A leucine on a β-strand, in a patch otherwise rich in lysines and acidic residues, marked the binding site on the target, ribosome-associated translation inhibitor RaiA from the Bacteroidota/Chlorobiota group.

Target sequence: MKITITSRHFKAHETLTAEIESKLNDLSKYNEEILHADVILSYEKPTHSIKISEILVKLKDKLLTAKESDDDFSKSFDKALSKIENQLLKHKDKINSRKHEAQRSSN

Starting nanobody: QLQLVESGGGLVQAGGSMRLSCAASGSISDYYMGWHRQAPGKQRELVAAIDGGSTQYDDSVKGRFTISRDNTKNTVYLQMNSLKVEDTAVYYCARYDWSDDRLERYWGQGTQVTVSS

A model of the two together, with the target as the first chain:
């Protein structure tokens, strides 16, 4: 899985980027082949008090996206990541259902 | 350099249909193409996407919207049926380019879709 973290018009602290990379690597627990995980960190103009995390996860056959905001990047990232995890679970369940149907048809 | 131009938006009554087009100045055949929308006061969100023969849809539009493309015309379409007031937004076409460095997204200017009750 290739991981890219982009901070628009600022430099994210290394502790934040390390946290993000660690949590993205944990997505392997869903047994999905993730080609790319892209995180885009930004502020909502003009106040900079609203911190936006966008996550894009490219699978072989699908793009999963989530975009969340909060007063802290760790919080906005965790909210977006939770939505990505739910989409991974939903995608895994869809694939498993197709496998079960195919096995029954061959029997 | 790459230009994406959306067209086909306008005013339509709830329950109606509308077709959006996105003309690209370059090839789209090897790229993930998407339609996004941004309602007033909301953030831009992915509505539909197409990559090769595979399509995906947001749950709010499944069964009502259909994405398609014509690679020979470098054009992506969004057929919108059974339109609801909640579908009112600016609709943007996007081309996704995953290079070795990072994701680049190329956007069109948007086309307004207004659904009246």
């Amino acid at each position: 899985m290739k991981i890219t973290i982009t901070s628009r018009h600022f430099k994210a602290h290394e502790t934040l980027t390390a946290e993000i990379e660690s949590k993205l690597n944990d997505l392997s627990k869903y047994n999905e082949e993730i080609l790319h995980a892209d995180v885009i960190l930004s502020y909502e103009k003009p106040t900079h008090s609203i911190k936006i995390s966008e996550i894009l996860v490219k699978l072989k056959d699908k793009l999963l996206t989530a975009k969340e905001s909060d007063d802290d990047f760790s919080k906005s990232f965790d909210k977006a990541l939770s939505k990505i995890e739910n989409q991974l679970l939903k995608h895994k369940d869809k694939i498993n259902s197709r496998k079960h149907e195919a096995q029954r048809s061959s029997n | 350099q790459l230009q994406l131009v959306e067209s086909g938006g306008g005013l339509v009554q709830a329950g109606g249909s509308m077709r959006l087009s996105c003309a690209a100045s370059g090839s789209i055949s090897d790229y993930y193409m998407g339609w996004h929308r941004q309602a007033p006061g909301k953030q831009r969100e992915l509505v539909a996407a197409i990559d090769g023969g595979s399509t995906q849809y947001d749950d709010s539009v499944k069964g009502r919207f259909t994405i398609s493309r014509d690679n020979t015309k470098n054009t992506v379409y969004l057929q919108m049926n059974s339109l609801k007031v909640e579908d009112t937004a600016v609709y943007y076409c996007a081309r996704y380019d995953w290079s070795d460095d990072r994701l680049e997204r190329y956007w069109g200017q948007g086309t307004q879709v207004t659904v009246s009750s």

All structures and binding effects here were estimated by computation and would need experiments to confirm them. Numbering runs sequentially along each chain, not by an antibody scheme.

That leucine, target L63, lay against binder Y32 in CDR1, Q56 in CDR2, and Y96 and W98 in CDR3. From the framework, Q43 met target K67 and D59 formed a salt bridge with target K90. Each mutant was built from and compared with the working design, the best sequence up to that point.

The first mutant, Q56->S, shortened a CDR2 glutamine that rested against target K62 and L63 and hydrogen-bonded to the L63 backbone. Predicted binding was sharply reduced. No reliable bound structure emerged; serine was probably too short to reach that backbone.

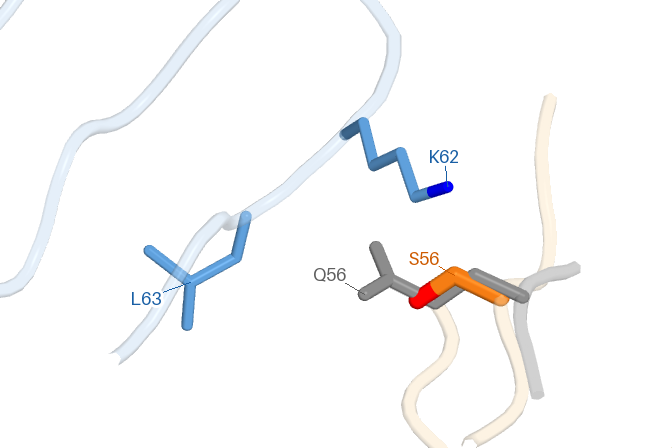
Q56->S beside target K62 and L63, with the old side chain gray, the new one orange and target residues blue. Throughout, dashed lines are the polar contacts of just the one model drawn; the discussion ignores those that don't recur across predictions.

In CDR3, L103->G removed a side chain that lay against target D38 and L56. The calculation strongly disfavored it and could not place the binder with confidence. Glycine likely gave up nonpolar packing and loosened the loop.

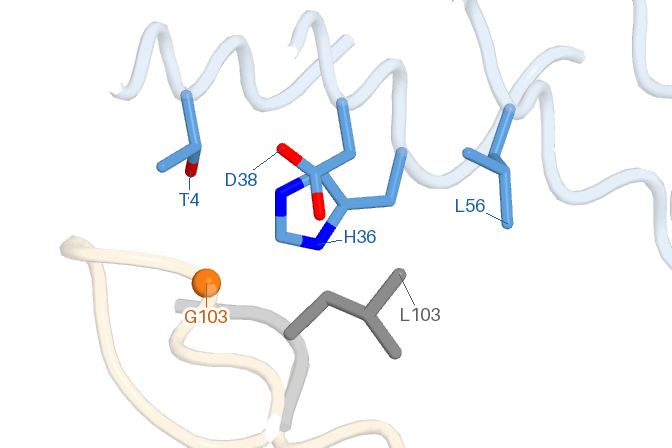
L103->G with target T4, H36, D38 and L56.

Q56->T and Y96->I together replaced the glutamine at the target L63 backbone and a CDR3 tyrosine covering target L56 and L63. This mutant underperformed badly in silico, with no dependable pose. Both β-branched replacements may have lacked reach, but their effects could not be separated.

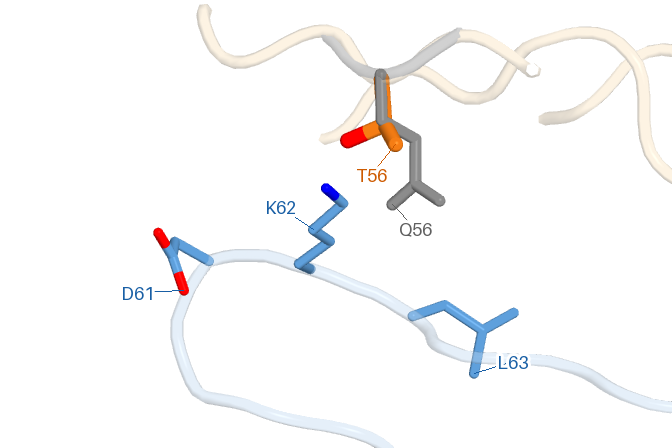
Q56->T, overlaid on the working design's pose, near target D61, K62 and L63.

The next mutant paired Q56->L, at target K62 and L63, with L103->Y, at target D38 and L56. Predicted binding fell steeply, and the docking was uncertain. A leucine side chain cannot hydrogen-bond, and tyrosine added bulk; either could have mattered.

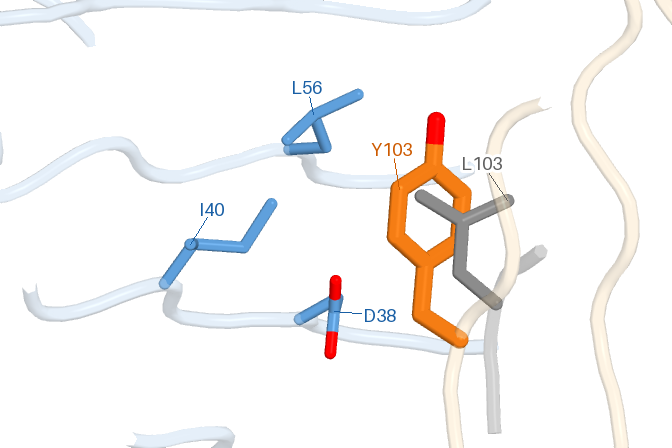
L103->Y among target D38, I40 and L56.

Q56->N kept the amide that had bonded to the target L63 backbone, on a side chain one carbon shorter. It was disfavored by the calculation, though less severely than serine. The pose was again unreliable, but the comparison suggested that both the amide and its reach counted.

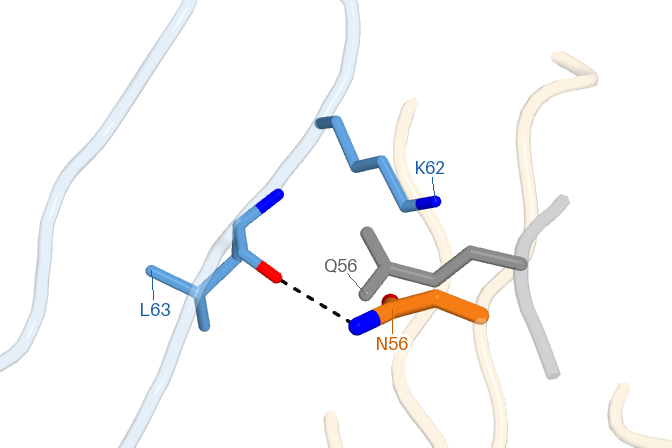
Q56->N next to target K62 and L63.

L103->Q put a polar side chain of similar size where leucine had met target D38 and L56. It underperformed by a wide margin in silico and gave no convincing complex. An amide was presumably a poor partner for the target's leucine.

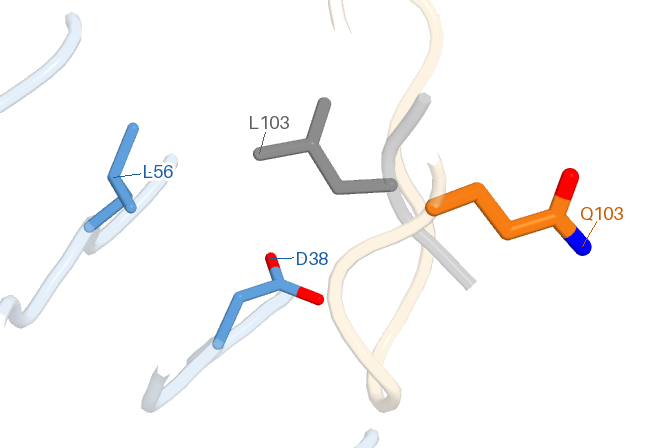
L103->Q, superimposed on the working design's pose, with target D38 and L56.

Neighboring CDR3 residues changed in R102->H and L103->K; the arginine had only grazed target T4, while the leucine contacted target D38 and L56. Predicted binding was greatly reduced, leaving no trustworthy pose. Any attraction between lysine and D38 apparently did not compensate, though R102->H may have shared in the loss.

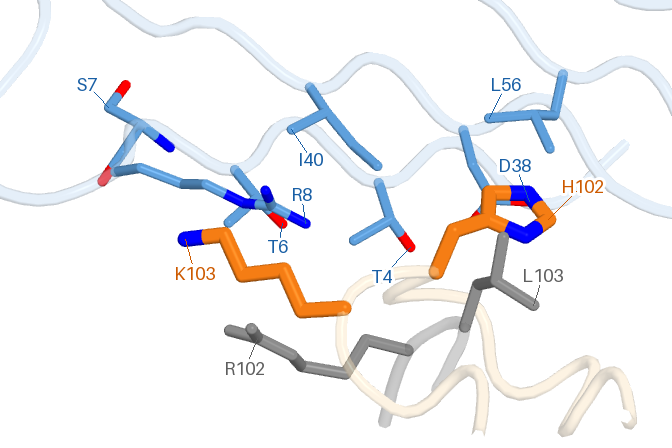
R102->H and L103->K, laid onto the working design's pose, near target T4, R8, D38 and L56.

Y96->F removed the hydroxyl from the CDR3 ring lying on target L56 and L63. The calculation favored this mutant, and it became the working design. Phenylalanine kept the same partners, so the gain may have come from sparing a polar group the cost of burial against leucines.

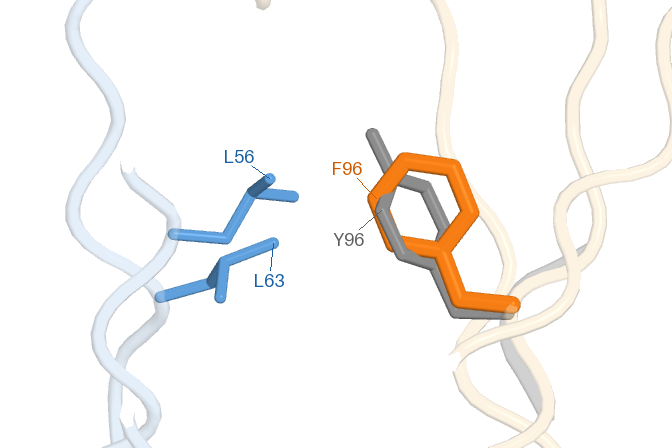
Y96->F against target L56 and L63.

With F96 carried forward, Q56->D altered the contact at target K62 and L63, while W98->Y replaced a CDR3 tryptophan that touched target H36, K58 and L63 and hydrogen-bonded to D38. The pair was heavily disfavored by the calculation, with no settled binding mode. Aspartate lacked the amide's hydrogen-bond donor and tyrosine the indole's breadth, so both were plausible causes.

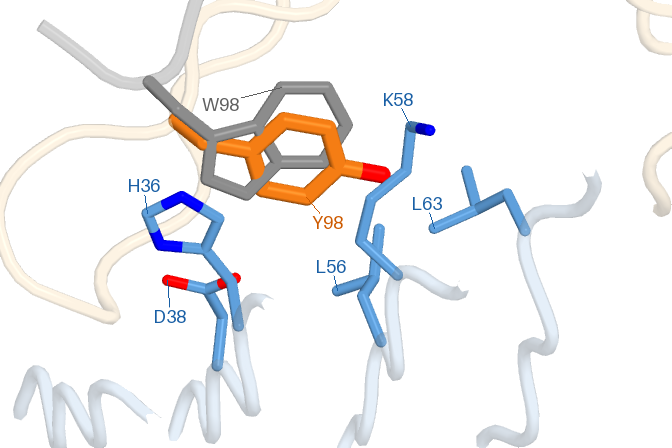
W98->Y, overlaid on the working design's pose, among target H36, D38, L56, K58 and L63.

R102->S and R105->Y exchanged two CDR3 arginines. R102 had no lasting contact, whereas R105 formed a salt bridge with target E54 near the like-charged target R8. Predicted binding dropped sharply, and the complex could not be modelled reliably. Losing the salt bridge may have outweighed any relief from repulsion.

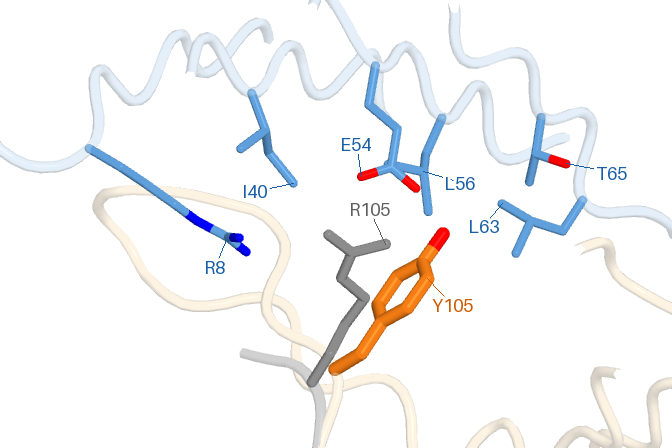
R105->Y, placed on the working design's pose, near target R8, I40, E54 and L56.

In CDR2, S54->R enlarged a serine that brushed target D61, and Q56->Y set a ring where glutamine had met target K62 and L63. This mutant fell far short in silico. Its pose was too uncertain to show an arginine pairing with D61, and the loss of Q56 offered a possible explanation.

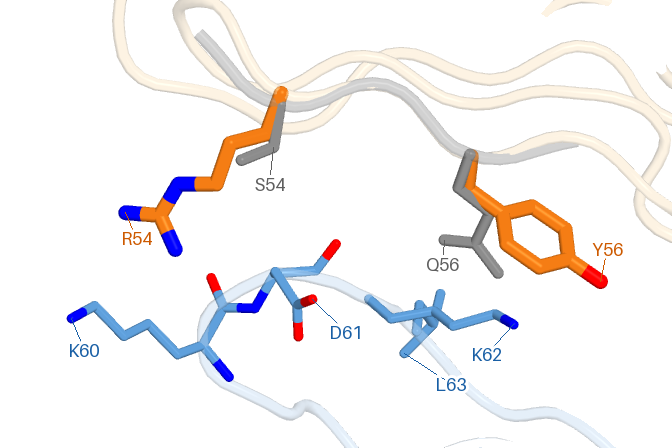
S54->R and Q56->Y, superimposed on the working design's pose, beside target K60, D61, K62 and L63.

R105->H changed only the arginine paired with target E54. The calculation strongly disfavored it and found no dependable placement. Histidine, shorter and mostly neutral, probably could not sustain the salt bridge, a reading consistent with the earlier tyrosine mutant.

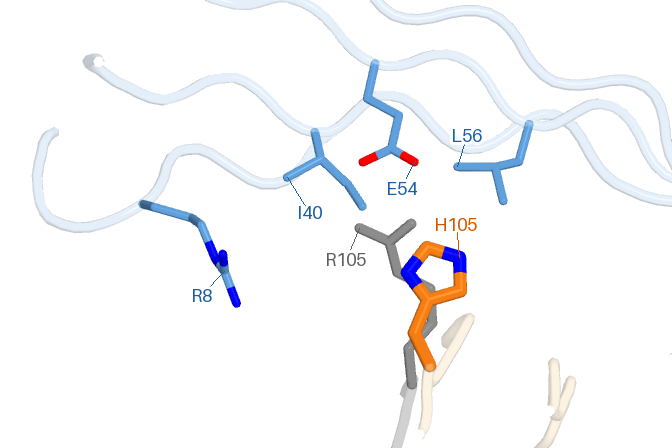
R105->H with target R8, I40, E54 and L56.

Y32->W enlarged the CDR1 ring resting on target L63, and D100->R reversed the charge of a CDR3 residue without a regular partner. Predicted binding was improved, and both mutations entered the working design. W32 reached target K62 as well as L63, while R100 found no steady partner. The binder's L103 backbone gained a hydrogen bond to target D38, but binder D51 lost its salt bridge to target K58, and binder D101 its backbone hydrogen bond to target T4. Broader aromatic packing was a plausible reason, although neither mutation was tested alone.

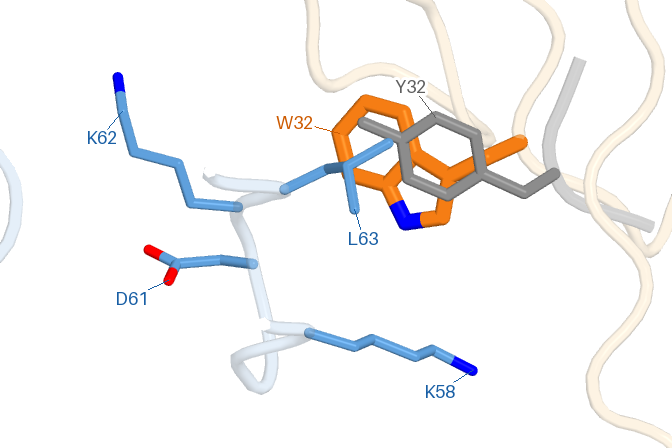
Y32->W near target K58, D61, K62 and L63.

W32->S then removed the ring at target K62 and L63, while L103->F introduced one where leucine had met target D38 and L56. The mutant underperformed in silico. The binder shifted: S32 only skimmed target K58 and L63, and F103 lay against target H36 and D38. Binder E45 and D51 gained salt bridges to target K67 and K58, respectively, and binder R44 a backbone hydrogen bond to target R8. These apparently did not offset the loss of Q43 packing on target K67, Q56 packing on target L63 and the W98 hydrogen bond to target D38.

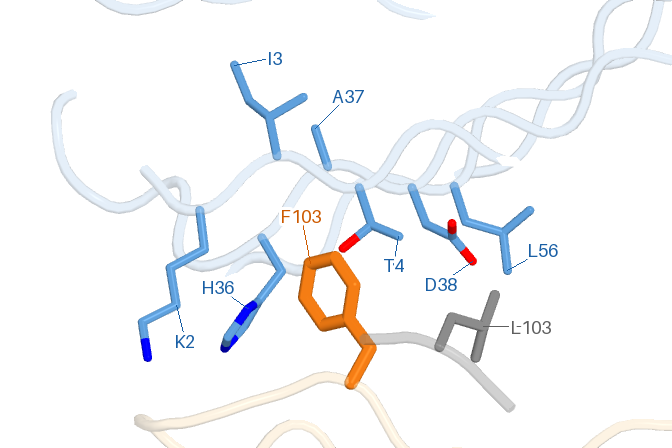
L103->F among target T4, H36, D38 and L56.

E104->R reversed the charge of a CDR3 residue that made no persistent contact. Predicted binding was essentially unchanged, and the mutation was not kept. Arginine likewise engaged nothing consistently, which probably explained the indifference.

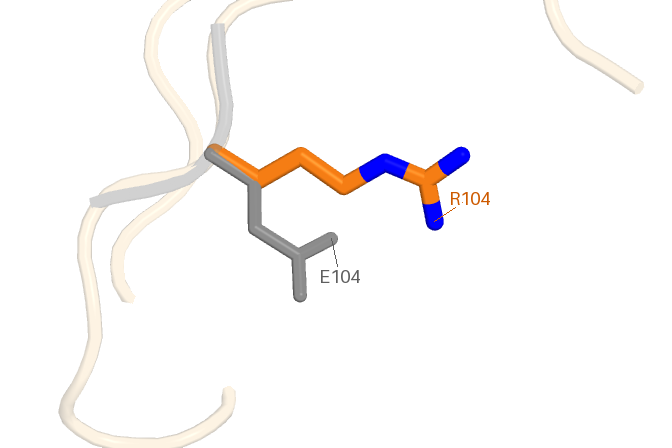
E104->R, with no target residue near enough to draw.

W98->F replaced the indole spanning target H36, K58 and L63 and bonding to D38, and R102->G removed an arginine lightly touching target T4 and D38. The calculation disfavored this mutant by a large margin, yielding no credible pose. The missing indole donor, a more flexible loop, or both could have been responsible.

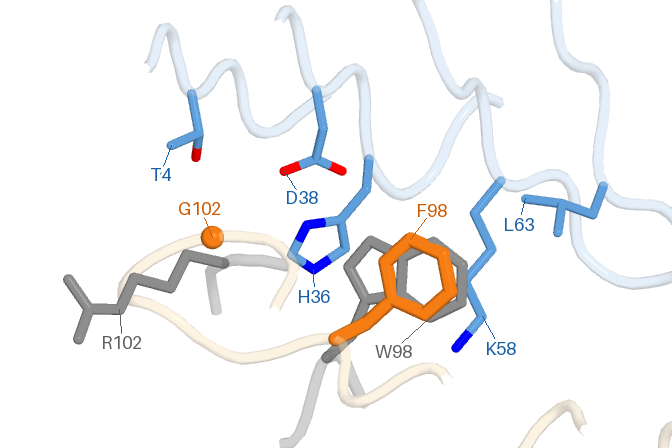
W98->F and R102->G with target T4, H36, D38, K58 and L63.

L103->Y, this time alone, replaced the leucine that sat against target D38 and L56 and bonded to D38 through its backbone. Predicted binding was greatly reduced. Tyrosine still touched D38 but lost the hydrogen bond and the L56 contact, and binder D101 no longer packed against target K2. The ring likely fitted poorly, much as phenylalanine had also missed L56.

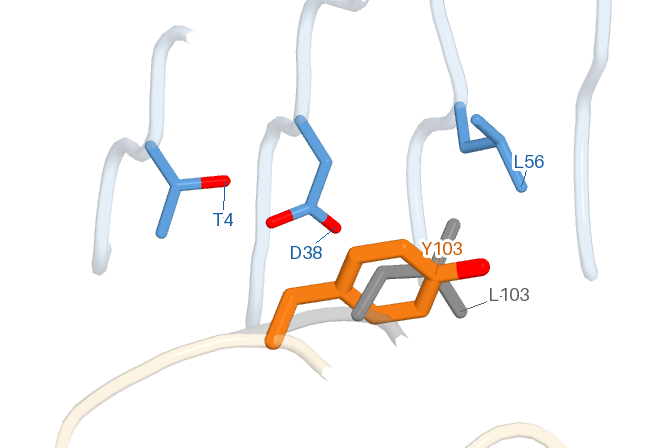
L103->Y beside target T4, D38 and L56.

The best design overall carried Y32->W, Y96->F and D100->R. It far outperformed the starting nanobody in silico, although its interface was predicted with only moderate confidence.

Final sequence: QLQLVESGGGLVQAGGSMRLSCAASGSISDYWMGWHRQAPGKQRELVAAIDGGSTQYDDSVKGRFTISRDNTKNTVYLQMNSLKVEDTAVYYCARFDWSRDRLERYWGQGTQVTVSS

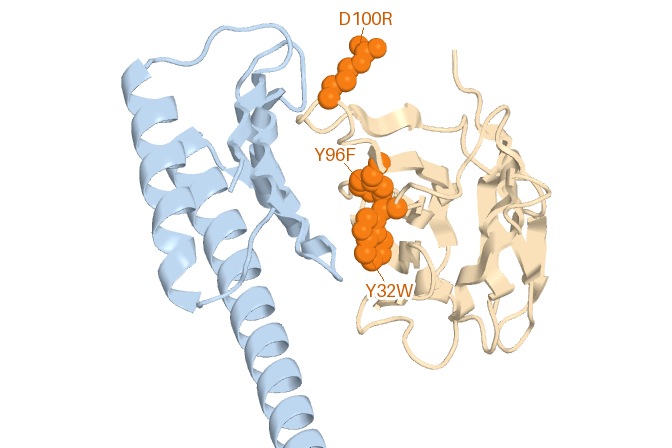
The whole final complex, with the target pale blue, the binder pale orange and the side chains changed by Y32->W, Y96->F and D100->R as orange spheres.

The predictions favored a binder that covered target L56 and L63 with closely fitting nonpolar side chains. That meant phenylalanine over tyrosine at binder position 96, and leucine at 103, where glycine, glutamine and tyrosine were each strongly disfavored. Tryptophans at 32 and 98 completed the cover, the latter also hydrogen-bonding to target D38, though the evidence for both came only from paired mutations.

Around that patch, the predictions favored polar side chains with enough reach: glutamine at binder position 56 for the target L63 backbone, and arginine at 105 for target E54, despite nearby R8. The contacts of binder Q43, D59 and D101 with target K67, K90 and K2, respectively, went untested, while binder position 104 tolerated a charge reversal. The changes to avoid, on these predictions, were shortening Q56, removing the charge of R105, making L103 smaller, polar or aromatic, and probably shrinking either tryptophan.